# Tuning a minibinder against a Reelin domain-containing protein

The target, from a Reelin domain-containing protein of Pieris macdunnoughi: MISRLVVLFLLYWRHRTQPLSTIPYRFVASSAMYRPGMRITVSIEGVDTFKGFFIQARSVETNDWIGAWEKTPNTTVHPECSSVTHADPRDKSRATLVWRSPQHTHGRVYFTGTILKNYGTFWSNLIADAPQDPADLQIIG

The 74-residue starting binder: MLRVTLDDGTEVEFDIPDDLDPTEQRIFPFKLPGSDNDNVAIINPFTKDGKRKALVAIYRDDEPELRVTTYELD

Structure prediction before any mutation:
């Protein structure tokens, strides 16, 4: 019994995401609530570097993909799934991503995805930390 | 089983469980023939217009960008 648990843990470590408690990055959003046409900033930063990310925006109410990311030279955007990825494999200590909400709705959004230090070291199904107070929602722009 | 064709024509297969949570990204490490380099696929299943699909993002050791493509699951 104990041997099986040790084997499962080793397989998990090699072929699965790293435990959340080991993440060396801050993954944060400026708001978890949106009004029509609002911009929310999503940031990844830390003392350690990362090579990549694949981040999605989803409605808390429906879990559907919502909104769109603003493209930068350092990112690729995927509008069909409300996702943003890195555009180059260089080591990064910071990424600042800007999400725009739908034009005619309001609600709650969460930002989820994967941050990769490298091919063997990654954290998946992360959720960005965000303020919960509605008064913290501001129009970015 | 999902078959992904890379830009160089190489095919890679991933065993996608039918019961994956569509809000989750699943990571599939893989190796290519003749290389010890590590690669990962980030796979996110979803349903659109009644069809099962997967977003597949390929992060290869020898490529500068993460490539994202949609595949049908059947």
């Amino acid at each position: 019994m104990i041997s099986r648990l040790v084997v499962l843990f080793l397989l998990y470590w090699r072929h699965r995401t790293q435990p959340l408690s080991t993440i060396p990055y801050r993954f944060v959003a400026s708001s978890a609530m949106y009004r029509p046409g609002m911009r929310i900033t999503v940031s990844i930063e830390g003392v350690d570097t990362f090579k990549g990310f694949f981040i999605q925006a989803r409605s808390v109410e429906t879990n559907d993909w919502i909104g769109a990311w603003e493209k930068t030279p350092n990112t690729t955007v995927h509008p069909e799934c409300s996702s943003v990825t890195h555009a180059d494999p260089r080591d990064k200590s910071r990424a600042t991503l800007v999400w725009r909400s739908p034009q005619h709705t309001h609600g709650r959004v969460y930002f989820t995805g994967t941050i990769l230090k490298n091919y063997g070291t990654f954290w998946s199904n992360l959720i960005a930390d965000a303020p919960q107070d509605p008064a913290d929602l501001q129009i970015i722009g | 089983m999902l078959r992904v064709t890379l830009d160089d024509g190489t095919e890679v297969e991933f065993d996608i469980p039918d019961d994956l949570d569509p809000t989750e990204q699943r990571i599939f490490p893989f190796k290519l023939p003749g290389s010890d380099n590590d690669n990962v696929a980030i796979i996110n299943p979803f349903t659109k217009d009644g069809k099962r699909k997967a977003l597949v993002a390929i992060y290869r050791d020898d490529e500068p960008e993460l490539r994202v493509t949609t595949y049908e699951l059947d």

The site consists mostly of strands and loops. Binder strands cover the target's Phe54, Thr114 and His86, with target Trp65 and Tyr119 offering further aromatic surface. Nothing here is measured: a model predicts every structure and every effect on binding. Each mutant is built from the current lead, the best design so far, and all replacements are in the binder.

## Binder strand 5 and the following loop

In the model, Pro64→Glu renders the binder no more or less sticky toward the target. The loop residue still touches target Pro89 and adds a backbone-to-backbone hydrogen bond with target Asp88, while binder Tyr59 loses target Leu116. These changes may offset each other, and the starting design stays.

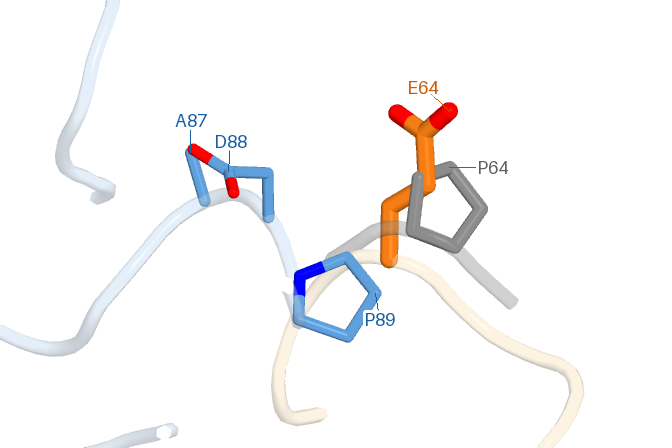
Pro64→Glu beside target Ala87, Asp88 and Pro89, with the old side chain gray, the new one orange and target residues blue. Throughout, dashed lines are the polar contacts of just the one model drawn; the discussion ignores those that don't recur across predictions.

For Asp61→Ala, the model expects binding to hold. Alanine still rests against target Tyr119, although the backbone hydrogen bond to it disappears. That bond seems dispensable, but the replacement is not kept.

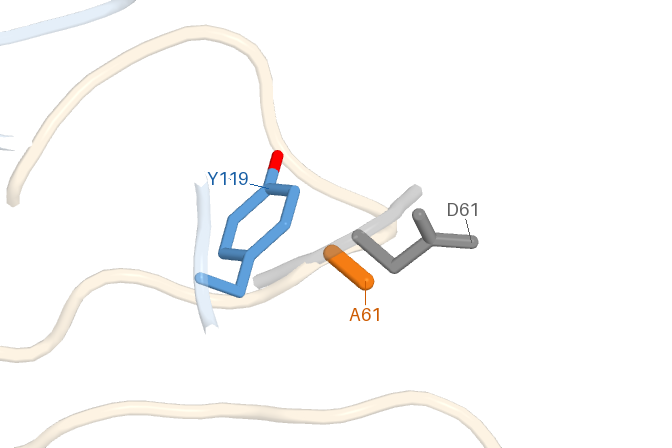
Asp61→Ala beside target Tyr119.

The Tyr59→Phe mutant is predicted to bind as well as the current lead, which stays. Either ring reaches from strand 5 to target His86, Leu116 and Tyr119, suggesting that the hydroxyl adds little.

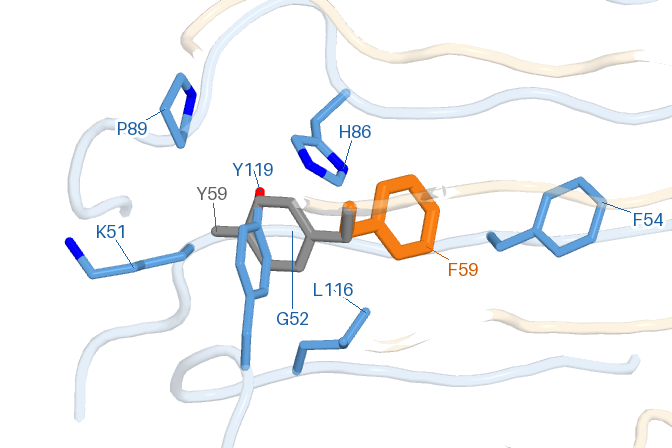
Tyr59→Phe with target residues including Phe54, His86, Leu116 and Tyr119.

## Around the entrance to binder strand 3

Leu20→Met is predicted to enhance affinity, and this mutant becomes the current lead. Neither side chain makes steady contact with the target from this loop. Elsewhere, binder Thr23 gains target Arg58 and binder Pro29 gains target His15, while binder Glu24 loses target Asn125. The effect may be indirect, as the contacts offer no clear explanation.

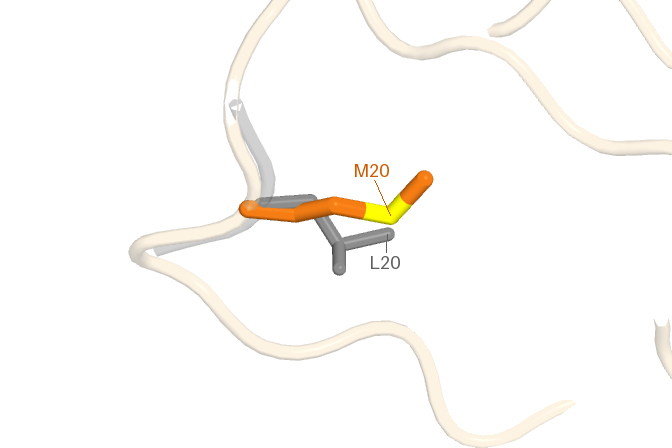
Leu20→Met, with no target residue near enough to draw.

As modelled, Gln25→Phe/Arg26→Tyr/Tyr59→Ala/Leu66→Pro makes the binder stickier, and all four replacements carry forward. Binder Gln25 hydrogen-bonds to target Thr114. Phenylalanine gives that up but spreads across target Phe54, Gln56, Thr112, Gly113 and Asn125, keeping the backbone hydrogen bond to Asn125.

Binder Tyr26 only grazes target Trp13. Binder Ala59 retains target Tyr119 but loses His86 and Leu116, and binder Pro66 retains target Thr85 and His86 but loses Phe54. Broader burial at position 25 could help, but the pose also shifts, and no single replacement can take the credit.

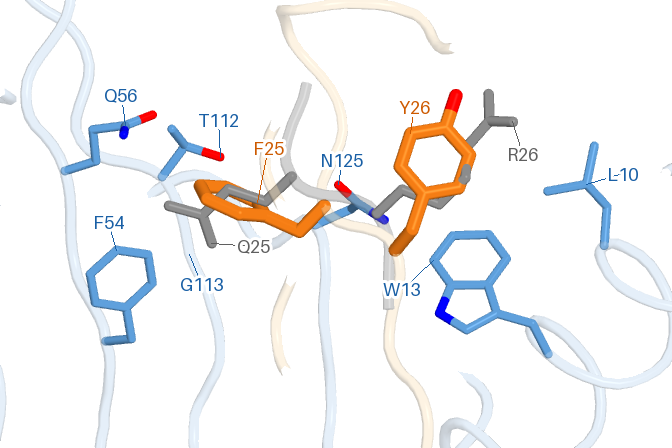
Gln25→Phe/Arg26→Tyr with target residues including Trp13, Phe54, Gln56, Thr112 and Asn125.

## Across binder strands 4 to 6

With Thr70→Ile, binding is expected to stay level, so threonine remains. Isoleucine gives this strand 6 position a contact with target Trp65, while binder Asn44 loses its hydrogen bond to target Gln56, possibly cancelling any benefit.

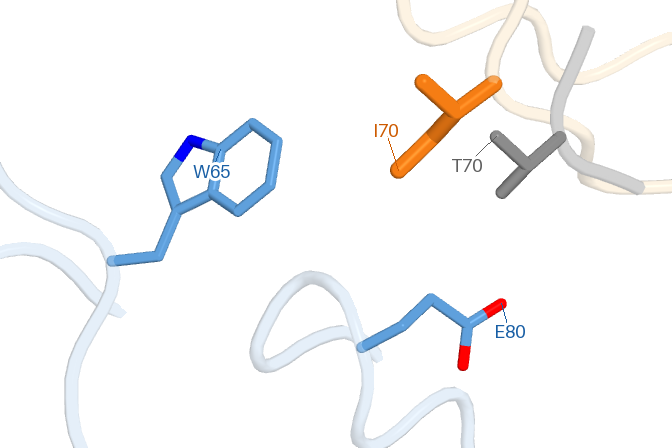
Thr70→Ile near target Trp65 and Glu80.

The Asn39→Ile mutant is computed to be as good a binder as the current lead, and is not adopted. On strand 4, asparagine merely brushes target Tyr119 and isoleucine has no lasting contact, so little seems to be at stake.

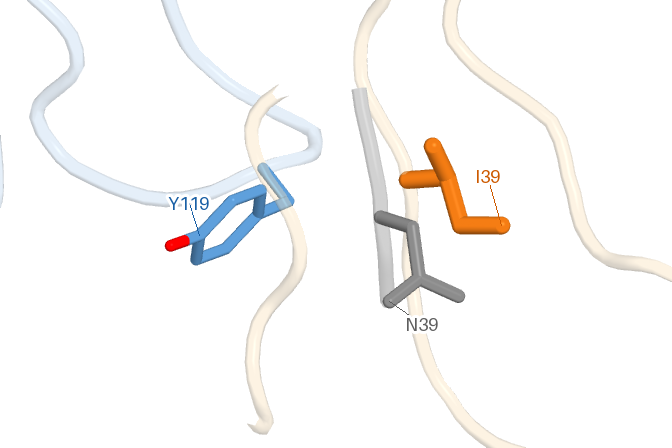
Asn39→Ile near target Tyr119.

Ala59→Met is modelled as affinity-enhancing and joins the current lead. Alanine reaches only target Tyr119, whereas methionine also meets His86 and Leu116, as tyrosine and phenylalanine do in the earlier designs. Its long, flexible, nonpolar side chain probably refills the space alanine leaves. A favorable group of replacements can thus contain a position that still needs work.

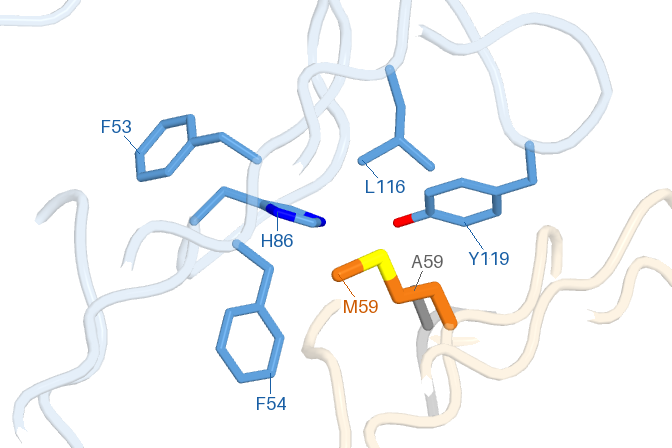
Ala59→Met among target Phe53, Phe54, His86, Leu116 and Tyr119.

## The edges of the interface

In the prediction, Glu24→Leu leaves the binder about as sticky as before, and is set aside. Leucine settles against target Asn125, which glutamate only skims, but covering a polar amide with a hydrophobic group probably earns little.

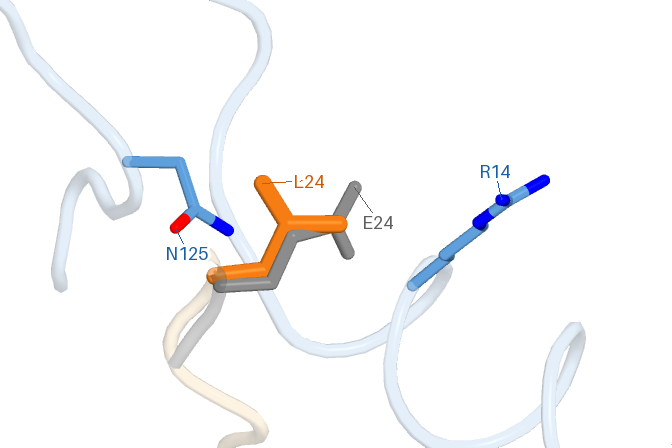
Glu24→Leu near target Arg14 and Asn125.

For Arg67→Glu, the model again expects binding to hold, and arginine stays. Neither residue engages the target steadily from strand 6, which may be why reversing the charge is tolerated.

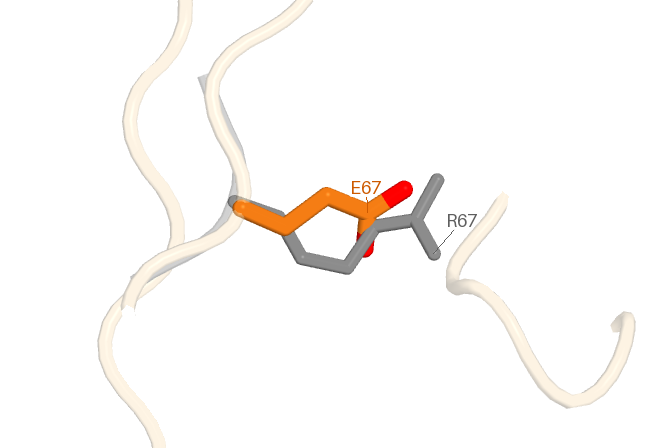
Arg67→Glu, with no target residue within drawing range.

## The binder face over target Phe54 and Trp65

The Glu13→Arg/Ile27→Val/Leu55→Ala/Arg60→Asn mutant is predicted to bind worse than the current lead and is dropped. Binder Arg13 gains contacts along target Val7 to Leu10, binder Asn60 makes a backbone hydrogen bond to target Tyr119, and binder Asp61 forms a salt bridge with target Lys51.

However, the shorter Val27 loses target Ser124, and Ala55 loses target Trp65. Reduced packing may outweigh the additions, though no replacement is tested alone.

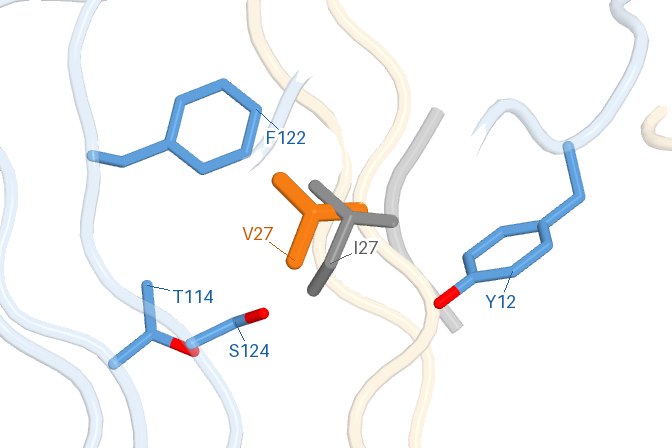
Ile27→Val with target Tyr12, Thr114, Phe122 and Ser124.

Phe28→Tyr/Ala57→Val/Glu63→Ala/Pro66→Tyr is predicted to lower affinity sharply and is also dropped. Binder positions 28 and 63 have at most glancing contacts before or after. Val57 puts a branched side chain against target Phe54, while Tyr66 trades target Thr85 for Ala87 and adds a backbone hydrogen bond to target His78. Binder Ile42 also loses target Thr114. Crowding at 57 or 66 is plausible, but their effects cannot be separated.

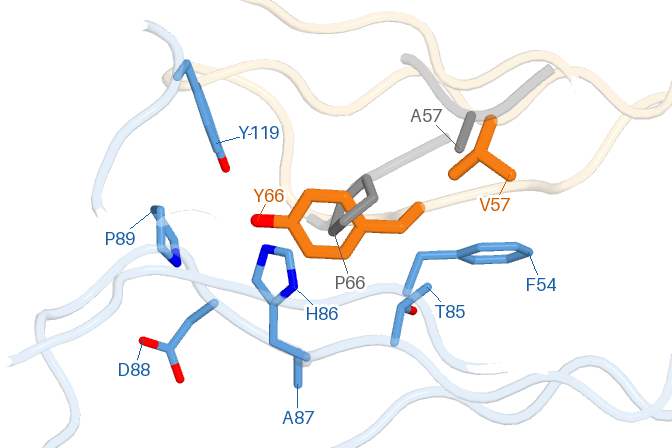
Pro66→Tyr/Ala57→Val with target residues including Phe54, Thr85, His86 and Ala87.

In the model, Ala57→Glu alone renders the binder far less sticky, so alanine stays. Glutamate still touches target Phe54 and even hydrogen-bonds to target Thr85, while binder Leu55 slips off target Trp65. Burying a larger, charged group against an aromatic ring probably costs more in lost hydration and rearrangement than the bond repays.

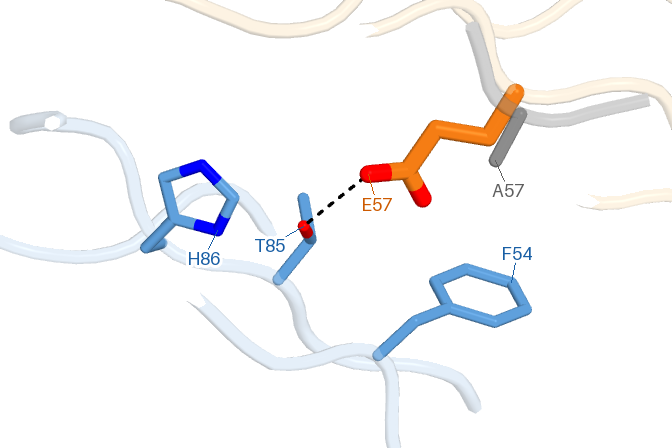
Ala57→Glu beside target Phe54, Thr85 and His86.

With Phe46→Tyr, binding is expected to hold, and the current lead is unchanged. Both rings lie against target Trp65 from strand 4, and the added hydroxyl finds no hydrogen-bond partner on the target.

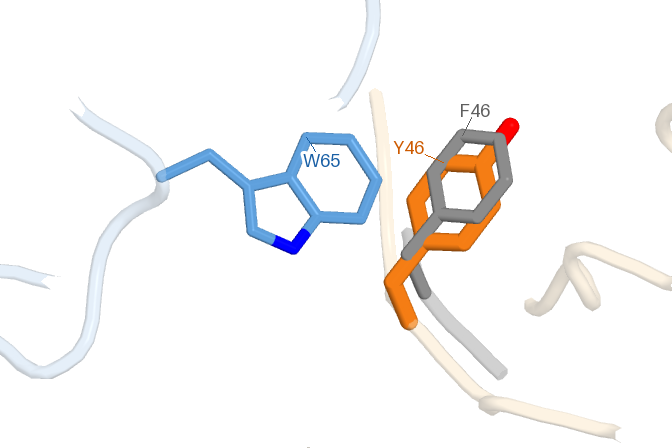
Phe46→Tyr beside target Trp65.

## Binder strand 2 and the contact loops

The Gly9→Asp mutant is predicted to match the current lead and is not kept. Unlike glycine, aspartate reaches target Arg4 from strand 2. The charges are complementary, but no salt bridge appears, which may explain the lack of benefit.

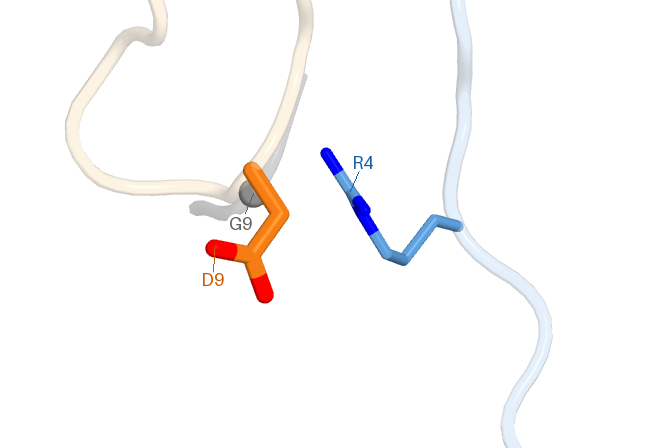
Gly9→Asp beside target Arg4.

Glu24→Leu/Phe25→Gln/Ile27→Val/Pro66→Ile is computed to preserve affinity, so the current lead stands. The pose shifts, and binder Gln25 recovers its hydrogen bonds to target Thr114 and the Phe54 backbone. Binder Leu24 meets target Asn125, Val27 loses target Ser124, and Ile66 covers target Thr85 and His86 as proline does. In this combination glutamine appears to serve about as well as phenylalanine, another reason not to credit Phe25 alone for the earlier gain.

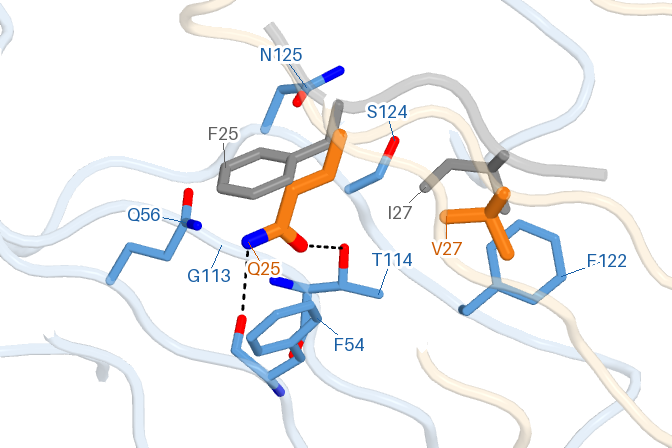
Phe25→Gln/Ile27→Val with target residues including Phe54, Thr114, Phe122, Ser124 and Asn125.

## The whole interface

The best design overall: MLRVTLDDGTEVEFDIPDDMDPTEFYIFPFKLPGSDNDNVAIINPFTKDGKRKALVAIMRDDEPEPRVTTYELD

It carries Leu20→Met/Gln25→Phe/Arg26→Tyr/Tyr59→Met/Leu66→Pro and is predicted to bind far better than the start, with a confidently modelled interface.

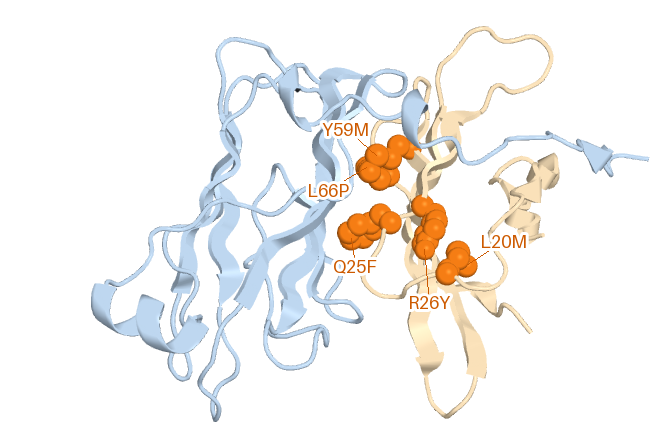
The final complex, with the target pale blue, the binder pale orange and side chains that differ from the start as orange spheres.

The predictions favor a largely nonpolar binder face with side chains sized to fit. Position 57 suits a small alanine against target Phe54. Position 59 suits a larger hydrophobic residue reaching target His86, Leu116 and Tyr119: methionine beats alanine, though it is never compared directly with the aromatics. Met20 is also favored, without steady target contact.

Binder position 25 accepts phenylalanine or hydrogen-bonding glutamine, 46 accepts phenylalanine or tyrosine against target Trp65, and 66 accommodates proline or isoleucine in the combinations tried. Binder Val40 and Ile42 supply further packing, and binder Asn44 hydrogen-bonds to target Gln56 and Arg58, but these positions are never varied.

Above all, the predictions argue against glutamate at binder position 57. More tentatively, they discourage extra bulk at 57 and 66 together, and trimming Leu55 together with Ile27. Extra peripheral contacts at 9, 24 or 70 bring no predicted gain.